# Side-chain recognition between a nanobody and a Wolbachia JAB domain-containing protein

Target, a JAB domain-containing protein from Wolbachia: MDSQVKADRYVRVNIGFSAKEAVQIIYLDKQNRLIRDEVYFGTIDEVHLSERKVVKKALSMEAASIILSHNHPGGSLEPSEDDKVMTRELVSACQGVGIELEDHIIMTDKGYCSFKEQRAVIN

Starting nanobody: QVQLVETGGGLVQPGGSLRLSCTASGFTSSKYLMTWYRQAPGKQRELVAVILGKKDKQNYTDSVRGRFTISRDNTKNMVYLQMNSLKPEDTAVYYCNVVVFGSWGQGTQVTVSS

The two are predicted to dock like this:
Amino acid sequence: MDSQVKADRYVRVNIGFSAKEAVQIIYLDKQNRLIRDEVYFGTIDEVHLSERKVVKKALSMEAASIILSHNHPGGSLEPSEDDKVMTRELVSACQGVGIELEDHIIMTDKGYCSFKEQRAVIN
Amino acid sequence: QVQLVETGGGLVQPGGSLRLSCTASGFTSSKYLMTWYRQAPGKQRELVAVILGKKDKQNYTDSVRGRFTISRDNTKNMVYLQMNSLKPEDTAVYYCNVVVFGSWGQGTQVTVSS
Repeated sequence: MDSQVKADRYVRVNIGFSAKEAVQIIYLDKQNRLIRDEVYFGTIDEVHLSERKVVKKALSMEAASIILSHNHPGGSLEPSEDDKVMTRELVSACQGVGIELEDHIIMTDKGYCSFKEQRAVIN
Repeated sequence: QVQLVETGGGLVQPGGSLRLSCTASGFTSSKYLMTWYRQAPGKQRELVAVILGKKDKQNYTDSVRGRFTISRDNTKNMVYLQMNSLKPEDTAVYYCNVVVFGSWGQGTQVTVSS
């Protein structure tokens, strides 16, 4: 499992390095106002985060754009091939209904990687 | 260890101002999407403001837009929430967070009443 898990203070909620992966979706309206966010604990695969589910939620909130973020505790800043495929599919699904995927942010213990800043999948 | 400490809350009259501070330790806050949330008694936690990226792109909920400003000082590893024109409905415990890490501080109470 995750050999980078530090002791042991799990009960103190001081769990940054040992935290499980999480996915955050931030929904924005046409005026770039925050509507709300949703947080799922687990990897993208474990939480069964599908393009259909994201699009359905975004439409129900009348969102015009979304920001996706997730963390890789102890992982590389470089997007994985799975991250790229998922992002590509989500961009396509959102475009199909007039919603922009504004960015996908990967956060690690070393910093963050923005798909938009790296021009990876998102322009 | 990752830690977030909110300070600057207090009792203020309607129309007043407060500046909340979020001190980060154990990580470099400029490398993360930082958020402010609030929770009033008996209500769900509510997203208030987000600051993202090297350009400090900022987004706000409609209820606070024009009154609240999120900012950060990367030399001090701090994030701020300047709250102006406070209303009784802004009464809540305010939290700063990096949501995907599950790192929550104790919060700071803001009470707006005459």

The site lay across several target strands and their adjoining loops. Nanobody CDR1 and CDR3 converged on target Met107, CDR2 and the framework gathered around target Leu34, and binder Lys57 and Asp62 formed salt bridges with target Glu102 and Arg33, respectively. Numbering is sequential along each chain, rather than by an antibody scheme.

All structures and binding effects described here were computed, and none was measured. Each variant was compared with its parent, the best design up to that point.

## F101W

F101W was expected to leave affinity about the same, and the starting design remained the parent. In CDR3, Phe101 had grazed target Ile15 and Thr108, and tryptophan merely grazed Ala19 and Thr108. The larger ring apparently found little more to hold.

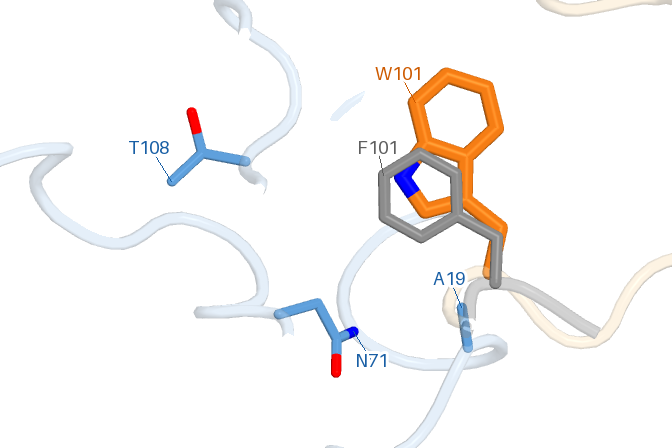
F101W near target Ala19, Asn71 and Thr108, with the old side chain gray, the new one orange and target residues blue. Dashes in these pictures mark polar contacts in a single prediction; a bond that most other predictions lack is treated as absent in the text.

## S30T, L33D and V98I

The variant with S30T, L33D and V98I was expected to be a much weaker binder. No reliable complex emerged. Binder Leu33 had rested against target Ile26 and Met107, so burying a carboxylate there was a plausible cost, though the accompanying substitutions may have contributed.

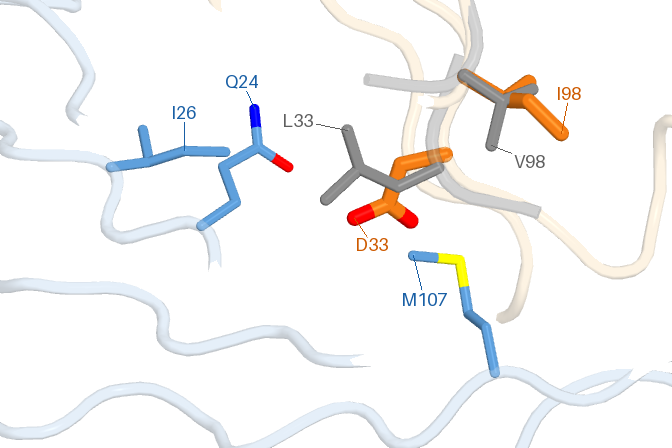
L33D and V98I overlaid on the parent's pose, near target Gln24, Ile26 and Met107.

## T35R, V99T and F101Y

Together, T35R, V99T and F101Y were expected to reduce affinity sharply, and the binding geometry was unresolved. Binder Thr35 and Val99 had both bordered target Gln24. A long cation and a new hydroxyl may have suited that space poorly.

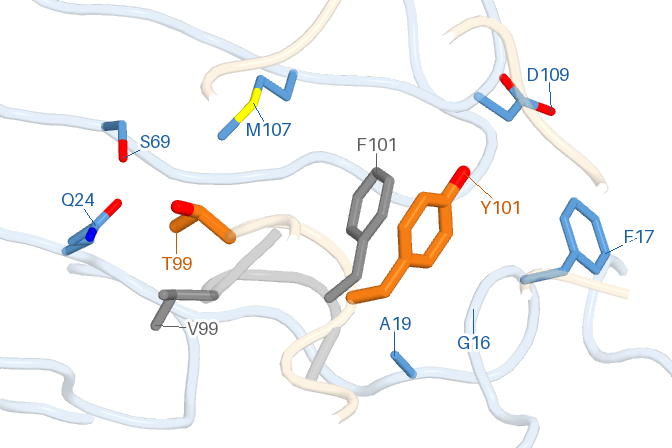
F101Y and V99T overlaid on the parent's pose, near target Ala19, Gln24 and Met107.

## Y32D, V50L and N59E

Combining Y32D, V50L and N59E gave what was expected to be a far weaker binder, with no dependable pose. Binder Val50 and Asn59 had flanked target Leu34, and Tyr32 had lain on target Met107. Adding carboxylates beside both nonpolar patches was probably unfavorable.

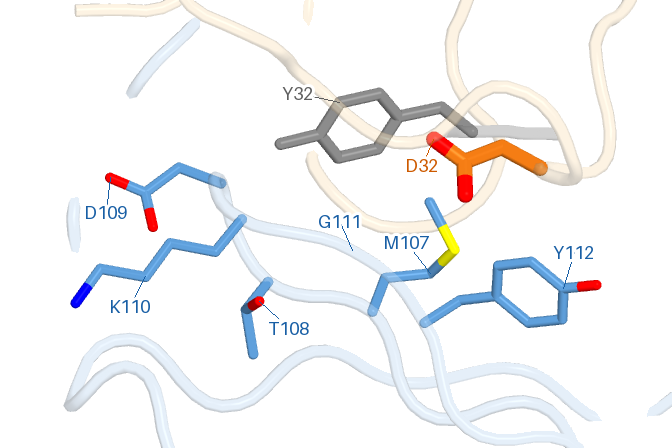
Y32D beside the target segment from Met107 to Tyr112.

## G53R, F101L and G102V

A large loss of affinity was expected from G53R, F101L and G102V. The variant could not be placed confidently, and the parent's faint contacts at these positions did not explain why. Replacing two glycines may have strained the binder's loops.

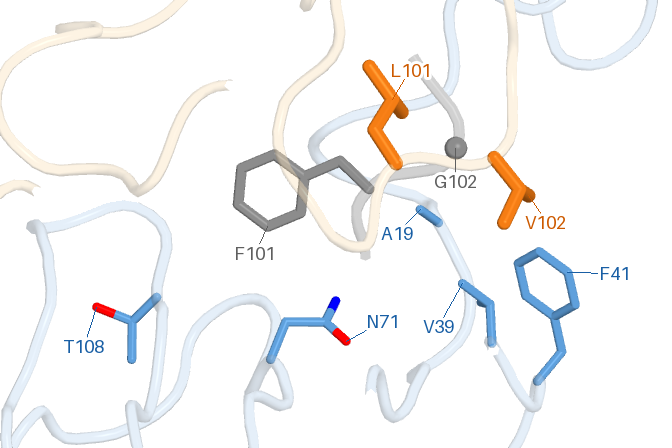
G102V and F101L overlaid on the parent's pose, near target Ala19, Val39 and Phe41.

## S30E, V50S and K57R

S30E, V50S and K57R were expected to reduce affinity greatly and left the pose uncertain. Arginine retained the charge that binder Lys57 had offered target Glu102, whereas serine removed nonpolar surface facing target Leu34, making V50S a plausible suspect.

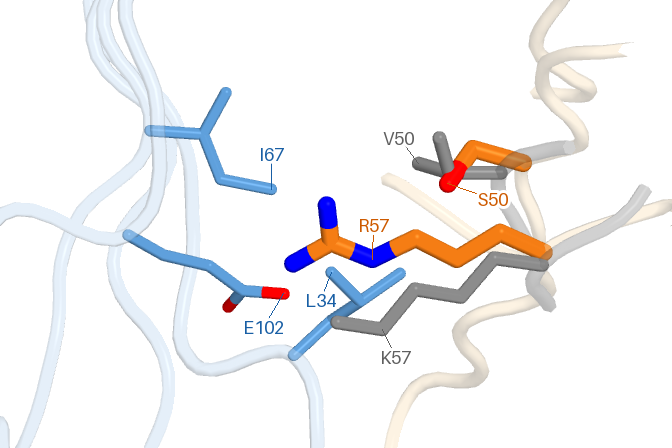
K57R and V50S overlaid on the parent's pose, near target Leu34, Ile67 and Glu102.

## V100L

With V100L, essentially unchanged affinity was expected, and the substitution was not kept. Leucine in CDR3 retained valine's contacts with target Asn71 and Met107 and exchanged Ala22 for Val23, Gln24 and His70. Its longer reach brought no evident benefit.

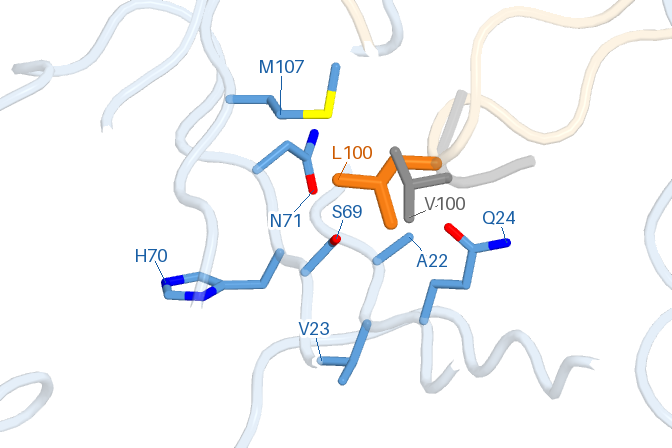
V100L among target Ala22, Val23, Gln24, His70, Asn71 and Met107.

## V50P, G53K and G102S

The V50P, G53K and G102S variant was expected to be a much weaker binder and had no credible docking arrangement. Proline, lacking a backbone NH, may have distorted the binder strand facing target Leu34. The effects of the glycine replacements could not be separated from this.

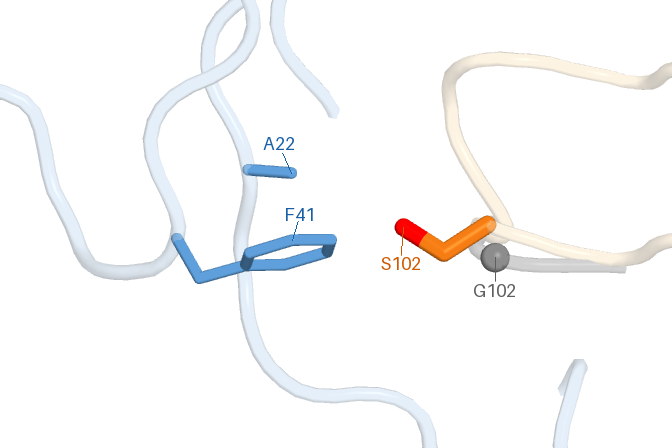
G102S overlaid on the parent's pose, near target Ala22 and Phe41.

## L52R, V99M and F101W

L52R, V99M and F101W were expected to enhance affinity greatly, and this variant became the parent. The pose shifted. In CDR2, Leu52 had touched target Ile105; arginine instead lay against Ile67 and joined binder Lys57 in pairing with target Glu102.

In CDR3, Met99 reached target Asn71 and Met107, where valine had met Gln24 and Val39, and Trp101 settled against target Ser18 and Asn71. Since F101W alone had been neutral, the gain probably required one or both of its companions.

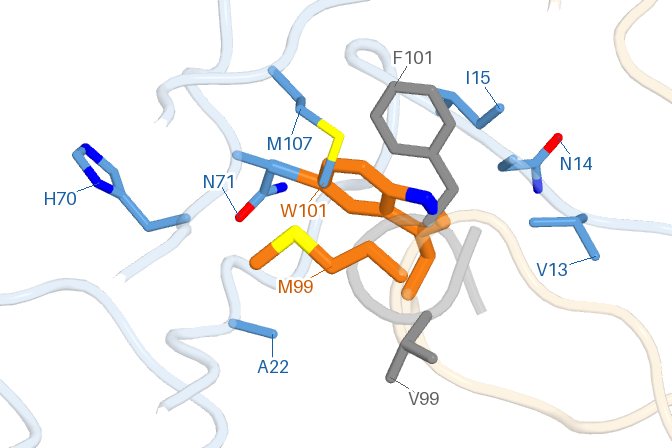
F101W and V99M near target Ile15, Asn71 and Met107.

## Y32H, R52T and N59I

A weaker binder was expected from Y32H, R52T and N59I. Binder His32 preserved tyrosine's contacts, but Thr52 lost the salt bridge to target Glu102, and Ile59 lost the hydrogen bond to the backbone of target Asn32. Either polar loss could have mattered.

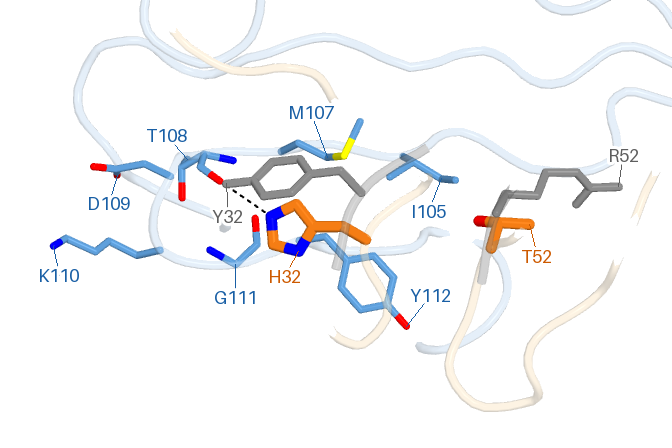
Y32H and R52T near target Ile105, Met107, Thr108 and Gly111.

## K55G, M99I and W101L

The substitutions K55G, M99I and W101L were expected to reduce affinity substantially. Binder position 55 made no lasting contact in either form. Ile99 traded target Asn71 and Met107 for Gln24, and Leu101 only brushed target Ser18. The shorter CDR3 side chains may have reseated the nanobody, whose Lys57 also lost target Glu102.

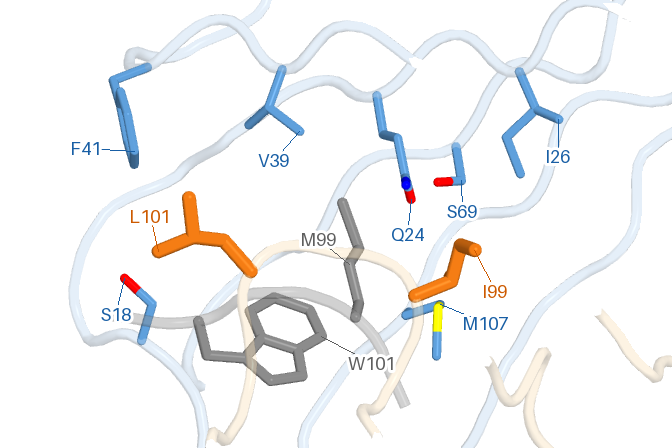
W101L and M99I near target Ser18, Gln24 and Met107.

## Y32R, R52T and G102A

Affinity was expected to fall steeply with Y32R, R52T and G102A. Binder Arg32 added a hydrogen bond to the backbone of target Asp109 but left Met107, while Ala102 scarcely reached the target. Thr52 again gave up target Glu102, a shared loss consistent with a useful role for Arg52.

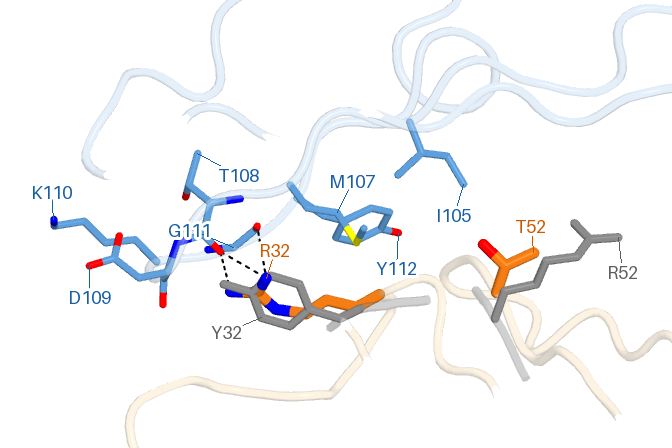
Y32R and R52T near target Ile105, Met107, Asp109 and Gly111.

## L33A, K57L and M99S

With L33A, K57L and M99S, the nanobody was expected to be a far weaker binder, and no convincing complex formed. It gave up a charge facing target Glu102 and shortened side chains that had covered target Ile105 and Met107, probably eroding both electrostatic and nonpolar complementarity.

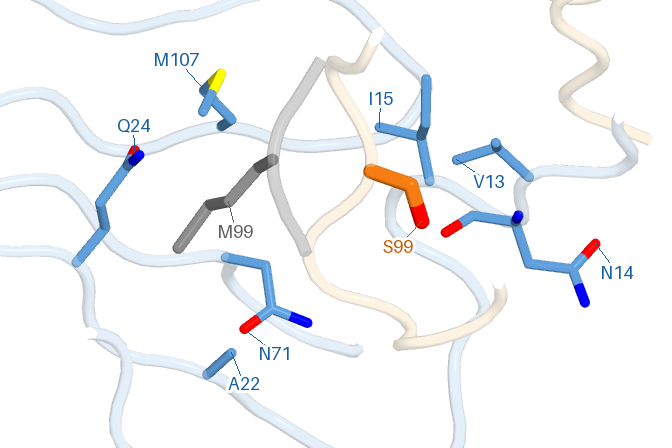
M99S overlaid on the parent's pose, near target Gln24, Asn71 and Met107.

## K57H, V100F and W101T

K57H, V100F and W101T were expected to reduce affinity. Binder Phe100 moved from valine's contact with target Val39 to Phe17, Asn71 and Met107. This apparently failed to offset the losses, as His57 abandoned target Glu102 and Thr101 lacked tryptophan's packing on target Ser18 and Asn71.

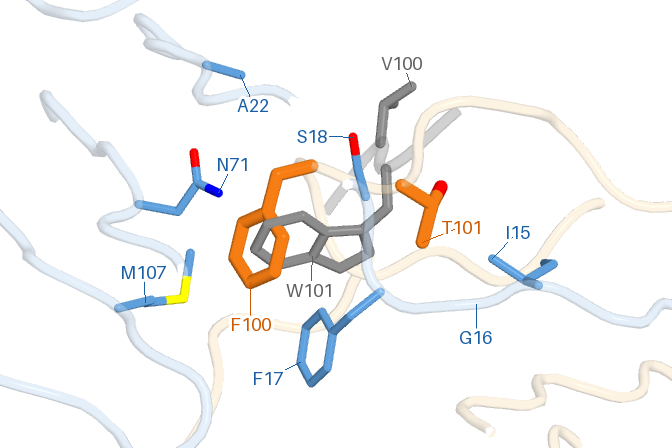
W101T and V100F near target Phe17, Ser18, Asn71 and Met107.

## Y32V, L33F and N59F

The variant bearing Y32V, L33F and N59F was expected to be a considerably weaker binder. Both phenylalanines touched more target residues, but Val32 lost hydrogen bonds to the target backbone at Thr108 and Gly111, and Phe59 lost the one at Asn32. The pose moved, perhaps because the rings were too bulky.

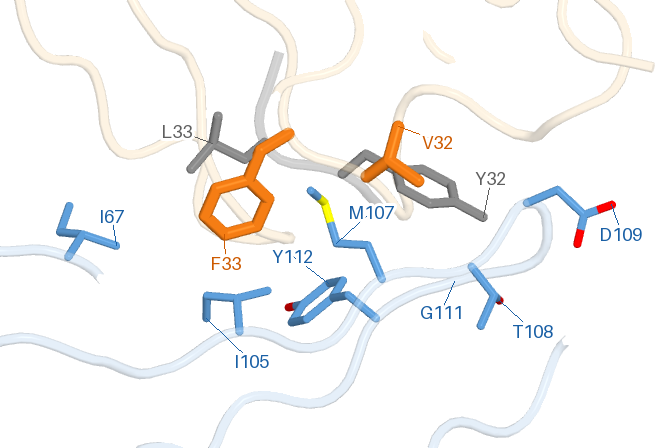
Y32V and L33F near target Ile105, Met107 and Tyr112.

## Y32A

Y32A was expected to enhance affinity and was carried forward. In CDR1, tyrosine had packed against target Met107 and Gly111 and hydrogen-bonded to the backbone of Thr108 and Gly111. Alanine surrendered all of this and met target Tyr112 in a shifted pose. Those hydrogen bonds were thus dispensable, and removing the ring may have let the loop seat better.

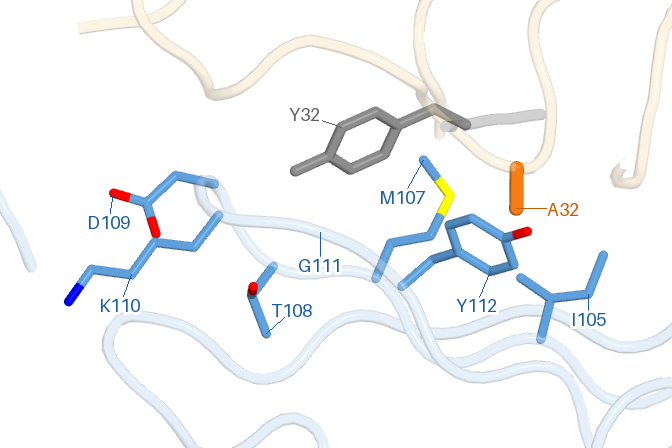
Y32A near target Met107, Thr108, Gly111 and Tyr112.

## S30R

No appreciable change in affinity was expected from S30R, and the parent was retained. Binder Ser30 had only skimmed target Tyr112, and arginine found no stable partner, as would suit a solvent-exposed CDR1 position.

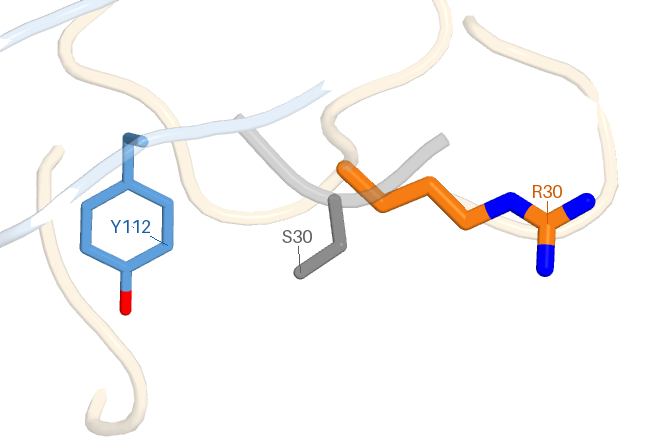
S30R near target Tyr112.

## G53E

The G53E variant was expected to be a weaker binder. Glycine in CDR2 had lain at the edge of target Glu117. Glutamate gained packing on target Tyr112 but brought a negative charge close to Glu117, and binder Lys54 lost its backbone hydrogen bond to that residue. Repulsion or altered loop geometry probably outweighed the new contact.

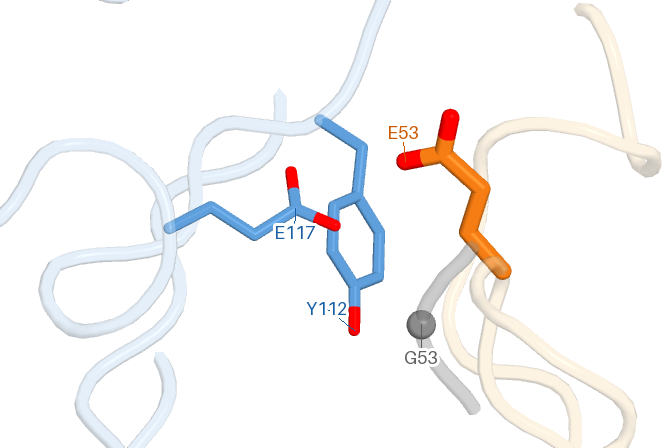
G53E beside target Tyr112 and Glu117.

## A32G, L33I and G102P

A32G, L33I and G102P together were expected to enhance affinity and were retained. Binder Gly32 kept only a light touch on target Tyr112 and Met107, and Ile33 packed against Met107 in place of leucine's Ile26 and Ile105. Pro102 rested on target Phe41, which glycine had barely reached, and may also have stiffened CDR3. The individual contributions remained unresolved.

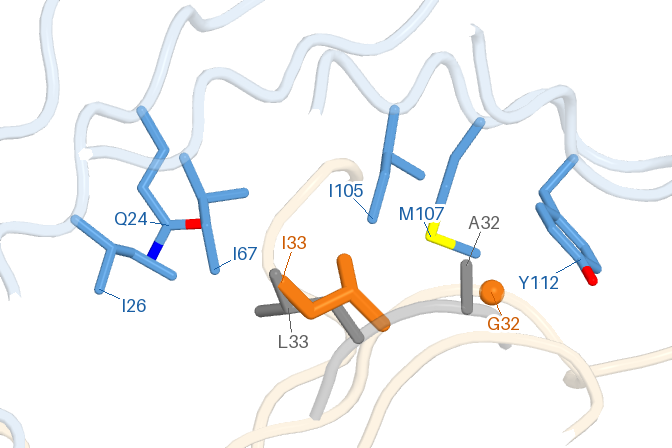
L33I and A32G near target Ile26, Ile105, Met107 and Tyr112.

## The final design and the target's preferences

This last variant was the best overall. It carried Y32G, L33I, L52R, V99M, F101W and G102P, had a confidently modelled interface, and was expected to be a much stronger binder than the starting nanobody.

Final nanobody: QVQLVETGGGLVQPGGSLRLSCTASGFTSSKGIMTWYRQAPGKQRELVAVIRGKKDKQNYTDSVRGRFTISRDNTKNMVYLQMNSLKPEDTAVYYCNVMVWPSWGQGTQVTVSS

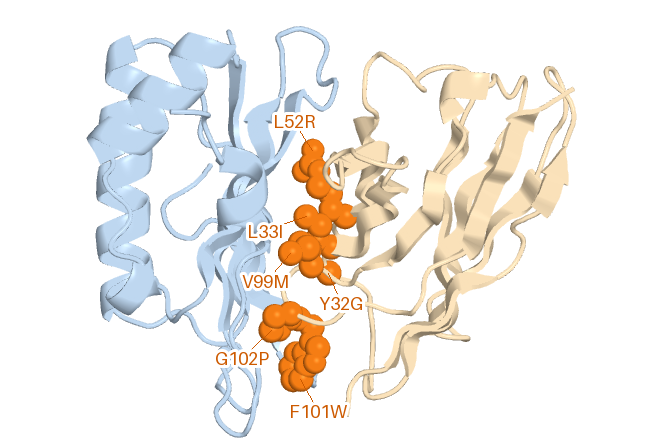
The final complex, with the target pale blue, the binder pale orange and side chains differing from the start as orange spheres.

The predictions favored cations at binder positions 52 and 57, facing target Glu102. They also favored a very small residue at binder position 32 beside an aliphatic one at 33, which covered target Met107. In CDR3, the preferred combination was Met99, Trp101 and Pro102, finally resting on target Gln24, Pro73 and Phe41, respectively, although none was shown to help alone.

Other anchors persisted from the start. Binder Leu47, Val50, Asn59 and Thr61 enclosed target Leu34, Asn59 hydrogen-bonded to the backbone of target Asn32, and binder Tyr37 and Asp62 engaged target Asp37 and Arg33.

The predictions argued against an acid at binder position 53, near target Glu117. Less directly, they disfavored removing either cation from target Glu102 or placing charged or polar replacements against the nonpolar patches at target Leu34 and Met107. Extra contacts alone did not reliably improve predicted affinity.